User: The target is the YdhG-like domain-containing protein from Chitinophagaceae, and the binder is an antibody Fv, with heavy-chain residues marked H: and light-chain residues marked L:, each chain numbered sequentially as shown.
Target sequence: MEYKVSSYIESLPEVESALAAELRSLICTAMPQVQEKFSFKIPFYHYHGMFCYINYLRKTGGIEVCFCRGKDLLLAYPQLQQNGRNMVAGISLFEMKDIQRKSVSEVLHAAAAWQVEAWQQKRSFLRNKHS
Starting binder sequence: VH: DVQLQESGPSLVKPSQTLSLTCSVTGDSITYYYWSWIRKFPGNRLEYMGYVDSNGDTYYNPSLKSRISITRDTSKNQYYLDLNSVTTEDTATYYCANQYKGYWGQGTLVTVSA VL: DIVLTQSPATLSVTPGNSVSLSCRASQSVILILHWYQQKSHESPRLLIKYADIRESGIPSRFSGSGSGTDFTLSINSVETEDFGMYFCQQSFSAPVTFGGGTKLEIK

Backbone model:
């Protein structure tokens, strides 16, 4: 585990620290091969490229888990919100019950599956350009 | 407990507009997205469209020129208007939030002269 | 549009036996595929969401599997209450589409 991520999580208010710690555990458990980084002063996760990150919502409180390809999942998961972002969509969490109530584990599983397929499609497309 | 209830006419004449209301209780229509789905004779299901949490709509391209889905958040209701109907629009119409497994009981609308 | 092809169209089975229902997508829906049961004069009932997640209250004899383009609904030890129509549905790519259904009937 990245020590900068642990330090960041411990620096958050009590509820947000618990939310971020649980999200970290869910992400790392769902994808044992995920690469955890501390980028842009936040926990950032790589899985076949940039995958997701954990962001503290300073104005409202709460934690947002943001998916870098989240736009592609909006039809399936109405809890995802773009909030003006192009490809990124996230789930806002304000209490621990929100993780189950907003189906975060299900979204995480689908996002991981899409990440692999999108990566494979990109590789296949590039290979075919040289025919 | 979340409940969805369709209401509207059971008989509509060709060329008229089919108008249905979905009344939702137990949850707010400002969350998730809320759909209209129809089942034709012979058990074929067609997804007609939805209204999302922002009030934006998606319509099945096969219906795009004829369909309108609107909502009234103060009444917690959303609506289907299907213009210029023909006998081929005879179906059971459902309002639904299929992501959460919420479905109305369905209403049969017959289009006949 | 993503076409979902269900097979067989009709499946006759003796209660107590196990069955598998197929849904094949014309292009990948990754795992965003759902299974519904509909009995006569009832609204559809969600059984399995996202390929393999059983909805709350659904008996454990129902299970889902598959990803990409090939999906299966399995019913272990069919009971008399299980007869009816079964539909798959994808919500990965617009428009949302349904399969044509499989009728499960008593042999």
């Amino acid at each position: 585990m990245e020590y900068k991520v642990s330090s960041y999580i411990e620096s958050l208010p009590e509820v947000e620290s618990a939310l971020a710690a649980e999200l970290r555990s869910l992400i790392c458990t769902a994808m044992p091969q995920v690469q955890e980084k501390f980028s842009f002063k936040i926990p950032f996760y790589h899985y076949h490229g940039m995958f997701c990150y954990i962001n503290y919502l300073r104005k409202t409180g709460g934690i947002e888990v943001c998916f870098c390809r989240g736009k592609d999942l909006l039809l399936a998961y109405p809890q995802l919100q773009q909030n003006g972002r192009n490809m990124v969509a996230g789930i806002s969490l304000f209490e621990m019950k929100d993780i189950q109530r907003k189906s975060v584990s299900e979204v995480l599983h689908a996002a991981a599956a899409w990440q692999v397929e999108a990566w494979q499609q990109k590789r296949s497309f590039l290979r075919n350009k040289h025919s | 407990d979340v409940q969805l209830q369709e209401s509207g006419p059971s008989l509509v004449k060709p060329s008229q507009t089919l108008s249905l209301t979905c009344s939702v209780t137990g949850d707010s229509i400002t969350y998730y997205y809320w759909s209209w789905i129809r089942k034709f004779p012979g058990n074929r299901l067609e997804y007609m469209g939805y209204v999302d949490s922002n009030g934006d709509t998606y319509y099945n391209p096969s219906l795009k020129s004829r369909i309108s889905i609107t909502r009234d958040t103060s009444k917690n209701q959303y609506y289907l208007d299907l213009n210029s109907v023909t006998t081929e629009d005879t179906a059971t119409y459902y309002c639904a939030n299929q992501y959460k497994g919420y479905w109305g009981q369905g209403t049969l609308v017959t289009v006949s002269a | 549009d993503i076409v979902l092809t269900q097979s067989p169209a009709t499946l006759s089975v003796t209660p107590g036996n196990s069955v598998s229902l197929s849904c094949r997508a014309s292009q990948s829906v990754i795992l965003i595929l759902h299974w519904y049961q509909q009995k006569s004069h009832e609204s559809p009932r969600l059984l399995i969401k996202y390929a393999d997640i059983r909805e709350s209250g659904i008996p454990s004899r129902f299970s889902g599997s598959g990803s990409g383009t090939d999906f299966t609904l399995s019913i272990n030890s069919v009971e008399t209450e299980d007869f009816g129509m079964y539909f798959c549905q994808q919500s990965f790519s617009a428009p949302v589409t349904f399969g044509g259904g499989t009728k499960l009937e008593i042999k």
Nothing here has been tested in a lab: the structures, and every effect on binding, are a model's predictions. True or false: L:I30L/L:F92Y would boost the binder's affinity for the target.

Advisor: False; predicted affinity goes down, and by a large margin. In the starting design, L:Ile30 in CDR-L1 packs against the target's Trp114 and Glu117, and L:Phe92 in CDR-L3 also rests on Trp114. For the variant, the model cannot settle on a binding pose, so neither new side chain has contacts that can be trusted. One possible reason is that tyrosine brings a polar hydroxyl to a largely nonpolar contact, but the two replacements came together and the blame can't be divided. The starting design remains the running best.

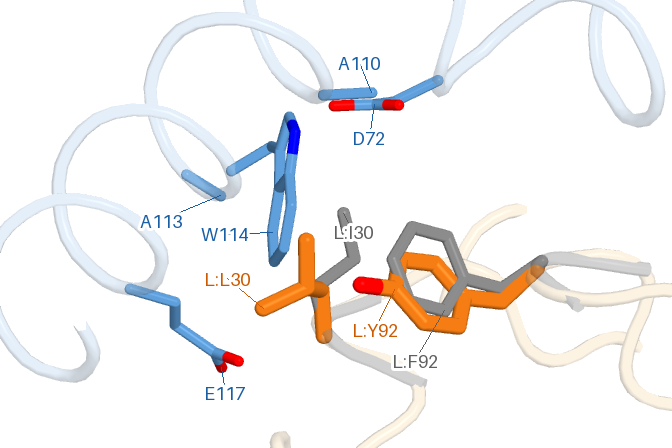
L:I30L/L:F92Y near the target's Ala110, Ala113, Trp114 and Glu117, with the old side chains in gray, the new ones in orange and the target's residues in blue. Here and below, any dashes link polar atoms that lie close in one sampled model; the text goes by what most predictions agree on, which may be fewer bonds.

User: For binding to the target, is the H:Y33V/H:K100N variant an upgrade or a downgrade?

Advisor: An upgrade, and a large one by prediction. H:Tyr33 in CDR-H1 packs on the target's Leu75 and Pro78; the smaller H:Val33 packs on Pro78 and Gln79. H:Lys100 in CDR-H3 has no steady partner, whereas H:Asn100 hydrogen-bonds to the backbone of Gln100 and to Ser103. The whole pose also shifts: H:Asp27 gains a salt bridge with Arg101 and H:Tyr99 a hydrogen bond to the backbone of Ala76, while L:Ser28 loses its bond to Glu117. Asparagine's compact, polar amide probably suits its new partners, though the pair can't be separated. Both replacements carry forward into the new running best.

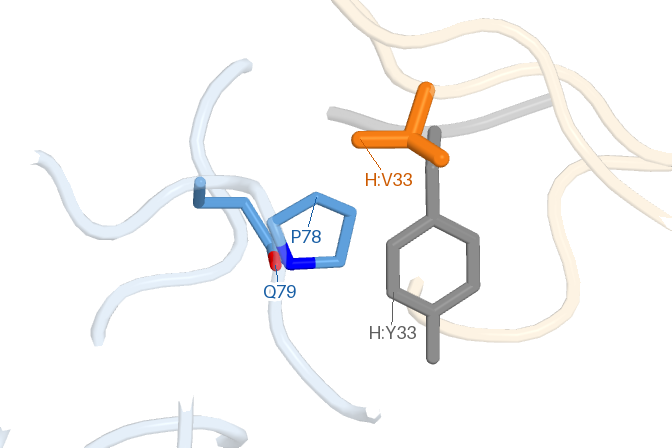
H:Y33V beside the target's Pro78 and Gln79.

User: Could you say whether H:Y102W/L:Y50H is a favourable change for binding the target?

Advisor: No, unfavourable; the model expects much weaker binding than the running best. H:Tyr102 in CDR-H3 hydrogen-bonds to the target's Gln100, and H:Trp102 finds no steady contact. In CDR-L2, L:Tyr50 packs on Glu106 and His109; L:His50 keeps Glu106, gives up His109, and both packs on and hydrogen-bonds to Tyr77. Elsewhere, H:Asn100 trades the backbone of Gln100 for its side chain, and H:Val33 loses Gln79. The loss of tyrosine's hydroxyl at H:102 may matter, but the pair leaves that unproven. Neither replacement is kept.

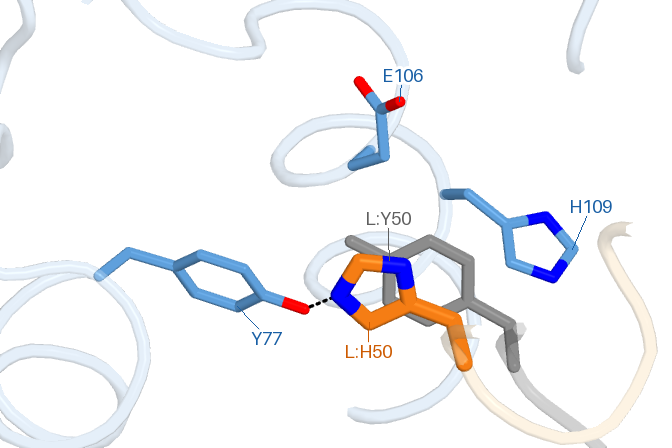
L:Y50H among the target's Tyr77, Glu106 and His109.

User: Would H:Y99G/L:S91T help or hurt the interaction with the target?

Advisor: Hurt, and severely, according to the prediction. H:Tyr99 in CDR-H3 hydrogen-bonds to the backbone of the target's Ala76 and packs on Tyr77. L:Ser91 in CDR-L3 bonds to Tyr77 through both its backbone and its side chain. With the replacements in place, no dependable pose emerges. Glycine has no side chain with which to replace tyrosine's contacts, which is a likely part of the problem; threonine keeps a hydroxyl but adds bulk, and its share is unknown. The running best is unchanged.

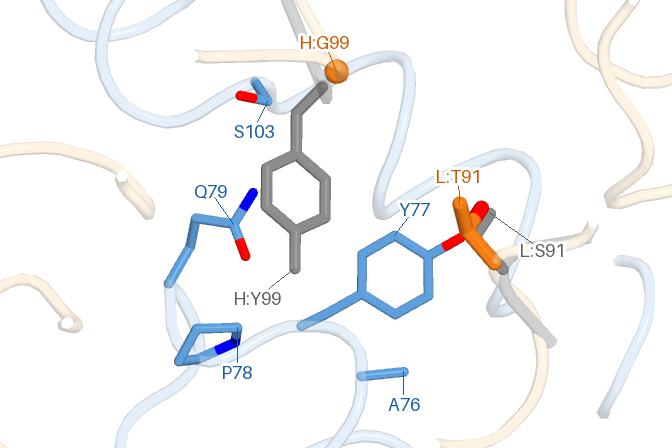
H:Y99G/L:S91T around the target's Ala76, Tyr77 and Ser103.

User: Suppose H:D27E/L:I32Q were introduced into the binder. What would happen to its binding?

Advisor: It would probably weaken a great deal. H:Asp27 in CDR-H1 forms a salt bridge with the target's Arg101, and L:Ile32 in CDR-L1 packs on Ala110 and Ala113. The model has no reliable placement for H:Glu27 or L:Gln32. Glutamate keeps the negative charge but is longer; glutamine puts a polar group where a nonpolar one met two alanines, which may be the costlier swap. That is only an inference, since the two were tried together. Both are dropped.

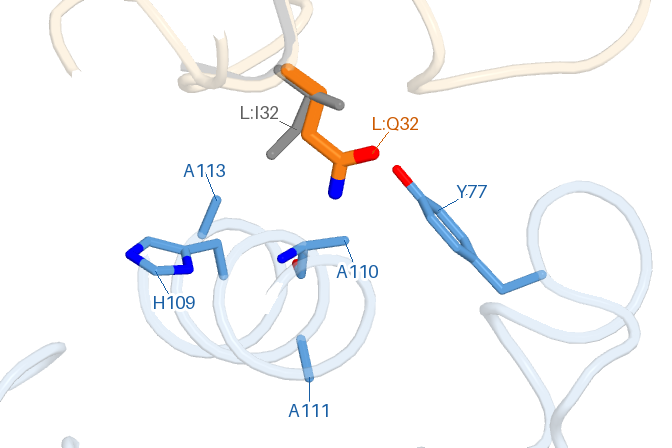
L:I32Q facing the target's His109, Ala110 and Ala113.

User: After H:N100D, how well does this binder bind?

Advisor: Probably far less well than before. This is a single replacement, so the predicted drop belongs to it. H:Asn100 in CDR-H3 hydrogen-bonds to the backbone of the target's Gln100 and to Ser103. H:Asp100 is almost the same size, yet the model no longer finds a trustworthy pose. The likely difference is charge: aspartate is negative where asparagine is neutral. Asparagine stays at H:100 in the running best.

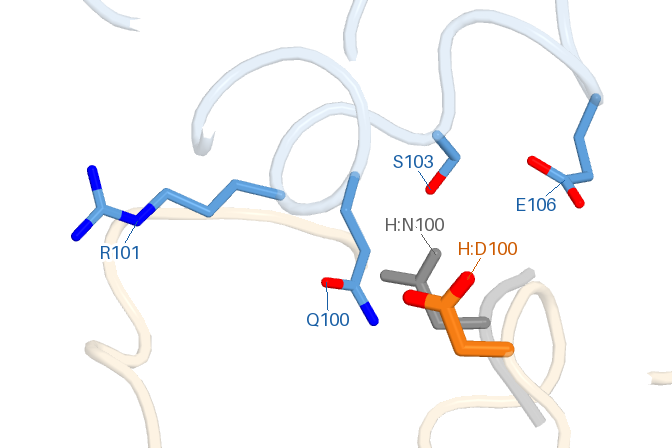
H:N100D next to the target's Gln100 and Ser103.

User: True or false: H:D52Y would boost the binder's affinity for the target.

Advisor: False; predicted affinity goes down, clearly though not drastically. H:Asp52 in CDR-H2 packs on the target's Pro78, and H:Tyr52 packs on both Pro78 and Gln79. That looks like a gain, but H:Val33 loses its own contact with Gln79, and the side chain of L:Ser91 loses its hydrogen bond to Tyr77. Perhaps the bulky ring disturbs its neighbours more than its extra contact repays. Aspartate is retained.

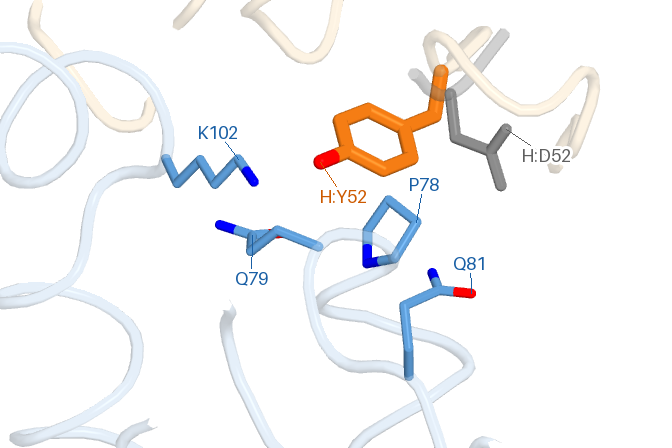
H:D52Y over the target's Pro78 and Gln79.

User: For binding to the target, is the L:I30V variant an upgrade or a downgrade?

Advisor: An upgrade, a plain one by prediction, and it comes from this replacement alone. In the running best, L:Ile30 in CDR-L1 packs on the target's Ala113 and Glu117. L:Val30 touches only Ala113, but its neighbours do more: L:Ile32 now also packs on His109, and L:Phe92 adds Ala113 and Glu117. A slightly smaller nonpolar side chain may leave room for them to settle closer. L:Val30 joins the running best.

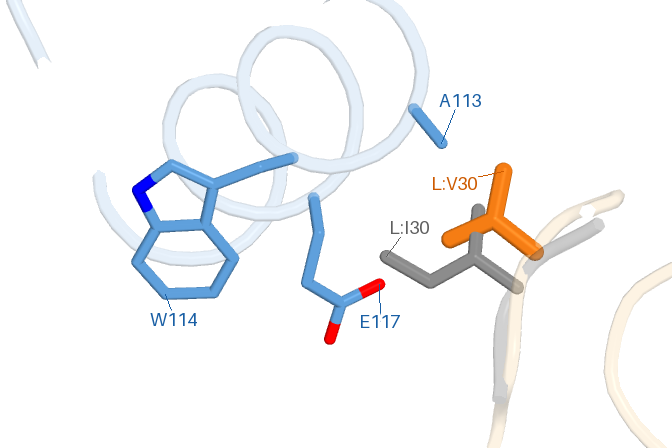
L:I30V by the target's Ala113, Trp114 and Glu117.

User: Could you say whether H:Y50I/L:K49H is a favourable change for binding the target?

Advisor: No, unfavourable; predicted binding falls sharply. H:Tyr50 in CDR-H2 hydrogen-bonds to the backbone of the target's Leu75 and packs on Pro78. L:Lys49, a framework residue, forms a salt bridge with Glu106. The variant yields no pose solid enough to show what H:Ile50 or L:His49 would touch. Isoleucine's side chain cannot hydrogen-bond, and histidine is usually uncharged near neutral pH, so both original interactions are plausibly at risk. Which loss counts for more is unresolved, and both old residues stay.

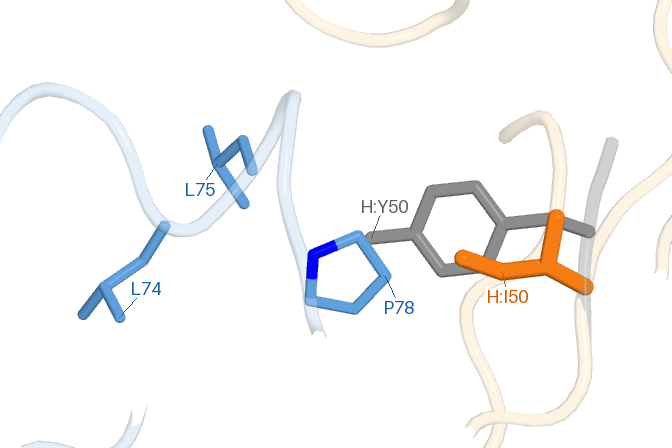
H:Y50I at the target's Leu75 and Pro78.

User: Would H:D27K help or hurt the interaction with the target?

Advisor: Hurt, and badly, by the model's estimate. H:Asp27 in CDR-H1 holds the target's Arg101 in a salt bridge. H:Lys27 reverses the charge, and the prediction loses any clear pose. Two positive side chains would be expected to repel each other, and since nothing else changes, the drop can be assigned to this position. The running best keeps its aspartate.

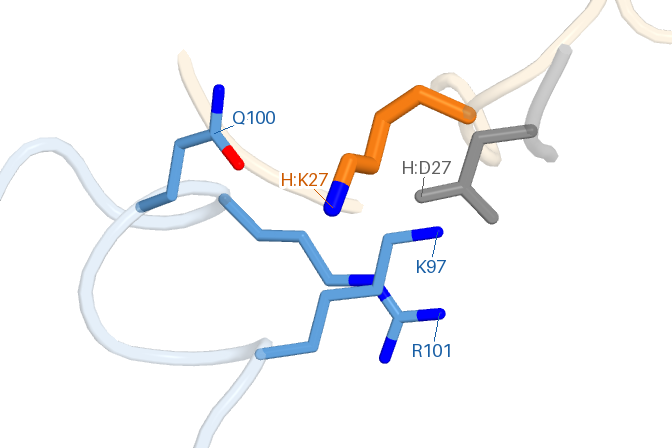
H:D27K opposite the target's Arg101.

User: Suppose H:Y50D/L:Y50E were introduced into the binder. What would happen to its binding?

Advisor: It would likely become much weaker. H:Tyr50 loses its hydrogen bond to the backbone of the target's Leu75 and its packing on Pro78; H:Asp50 has no steady contact. On the light chain, L:Tyr50 hydrogen-bonds to both the backbone and side chain of Glu106 and packs on Glu106 and His109. L:Glu50 still packs on those two, but its hydrogen bonds go to Tyr77 and His109. The pose shifts, and H:Asn100 loses the backbone of Gln100, although H:Tyr31 gains a bond to Arg101. Placing a negative charge beside Glu106 is probably unhelpful, but the pair hides each replacement's share. Neither is adopted.

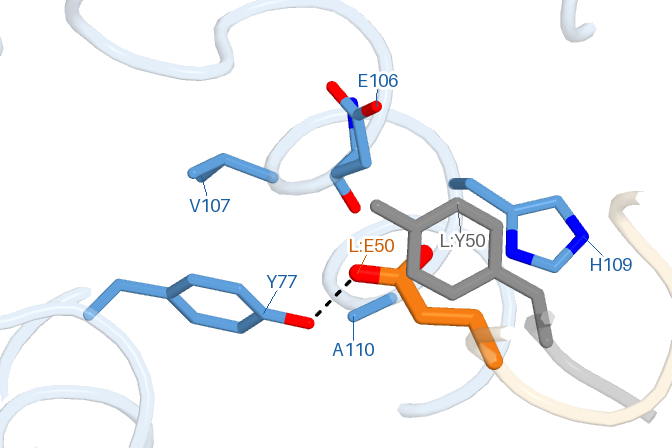
L:Y50E among the target's Tyr77, Glu106 and His109.

User: After H:V33D/L:A94F, how well does this binder bind?

Advisor: Probably far less well than before. H:Val33 in CDR-H1 packs on the target's Pro78 and Gln79, and L:Ala94 in CDR-L3 packs on Leu75 and Ala76. No convincing pose is predicted for the variant. Aspartate would put a charge against a mostly nonpolar contact, and phenylalanine is much larger than alanine; either could be disruptive, and the test cannot say which is. The running best stands.

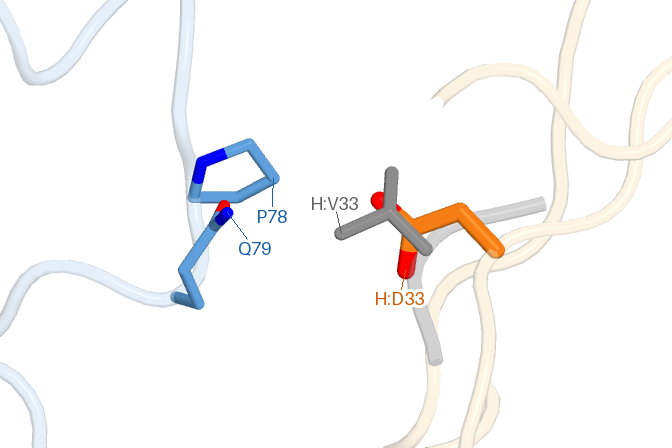
H:V33D against the target's Pro78 and Gln79.

User: True or false: H:Y31Q/H:Y99N would boost the binder's affinity for the target.

Advisor: False; predicted affinity goes down steeply. H:Tyr31 in CDR-H1 packs on the target's Arg101, while H:Tyr99 hydrogen-bonds to the backbone of Ala76 and packs on Tyr77. The model offers no firm pose with H:Gln31 and H:Asn99. Both replacements are polar but lack an aromatic ring, so lost ring packing is a reasonable suspect, with the split between them unknown. Both tyrosines remain.

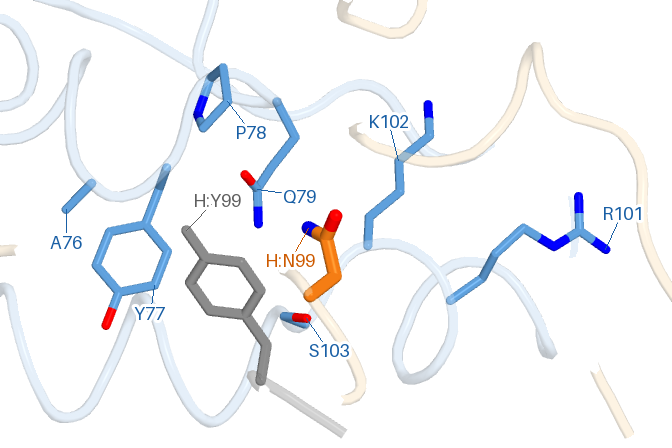
H:Y99N around the target's Ala76, Tyr77 and Ser103.

User: For binding to the target, is the H:S53M/H:D56G variant an upgrade or a downgrade?

Advisor: An upgrade, again a plain one by prediction. H:Ser53 in CDR-H2 only grazes the target's Lys102, whereas H:Met53 packs on both Gln79 and Lys102. H:Asp56, in the same loop, has no steady contact, and neither does H:Gly56. One interaction disappears: the hydrogen bond from H:Asn54 to Gln81. Methionine's longer, nonpolar side chain may account for the added packing, but the contacts don't reveal what the glycine contributes. Both replacements enter the running best.

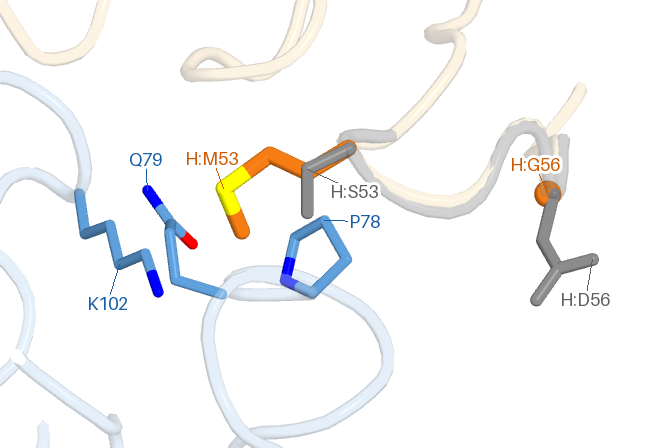
H:S53M/H:D56G near the target's Pro78, Gln79 and Lys102.

User: Which design is the overall best, and what does this target want from a binder?

Advisor: The overall best is this last variant, which carries H:Y33V, H:K100N, H:S53M, H:D56G and L:I30V, and is predicted to bind far better than the starting design.
Final binder sequence: VH: DVQLQESGPSLVKPSQTLSLTCSVTGDSITYYVWSWIRKFPGNRLEYMGYVDMNGGTYYNPSLKSRISITRDTSKNQYYLDLNSVTTEDTATYYCANQYNGYWGQGTLVTVSA VL: DIVLTQSPATLSVTPGNSVSLSCRASQSVVLILHWYQQKSHESPRLLIKYADIRESGIPSRFSGSGSGTDFTLSINSVETEDFGMYFCQQSFSAPVTFGGGTKLEIK

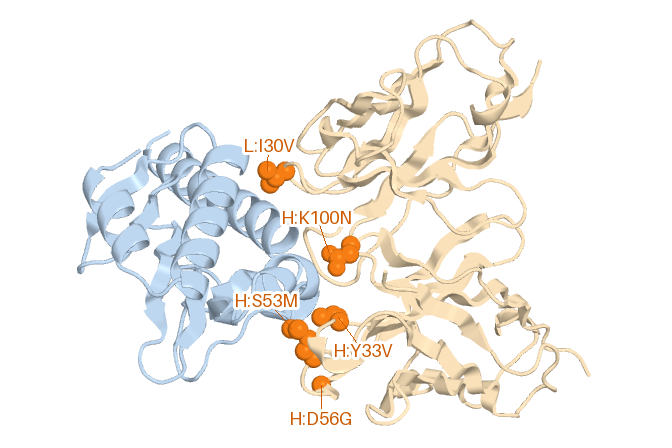
The whole final complex, with the target in pale blue, the binder in pale orange and the side chains that differ from the start as orange spheres.

On the heavy chain, the predictions favor a negative charge at H:27 to pair with the target's Arg101; lysine there fares badly on its own, and even glutamate fails, though in a pair. They favor neutral asparagine at H:100, facing Gln100 and Ser103, over aspartate. Tyrosines at H:50 and H:99 join packing to hydrogen bonds with the backbone of Leu75 and Ala76, and no replacement tried at either succeeds, though all came in pairs. Around Pro78 and Gln79, small, nonpolar H:Val33 and a methionine at H:53 appear in improved designs, while a bulky tyrosine at H:52 costs affinity.

On the light chain, the surface around Ala110, Ala113 and Trp114 seems to want compact nonpolar side chains at L:30 and L:32 and an aromatic one at L:92; valine at L:30 is the one clearly isolated gain. Near Glu106, positive L:Lys49 and neutral L:Tyr50 look worth keeping. The things to avoid are reversed charge opposite Arg101, added negative charge at H:100 or near Glu106, and, more tentatively, polar groups or extra bulk where the binder meets the target's alanines.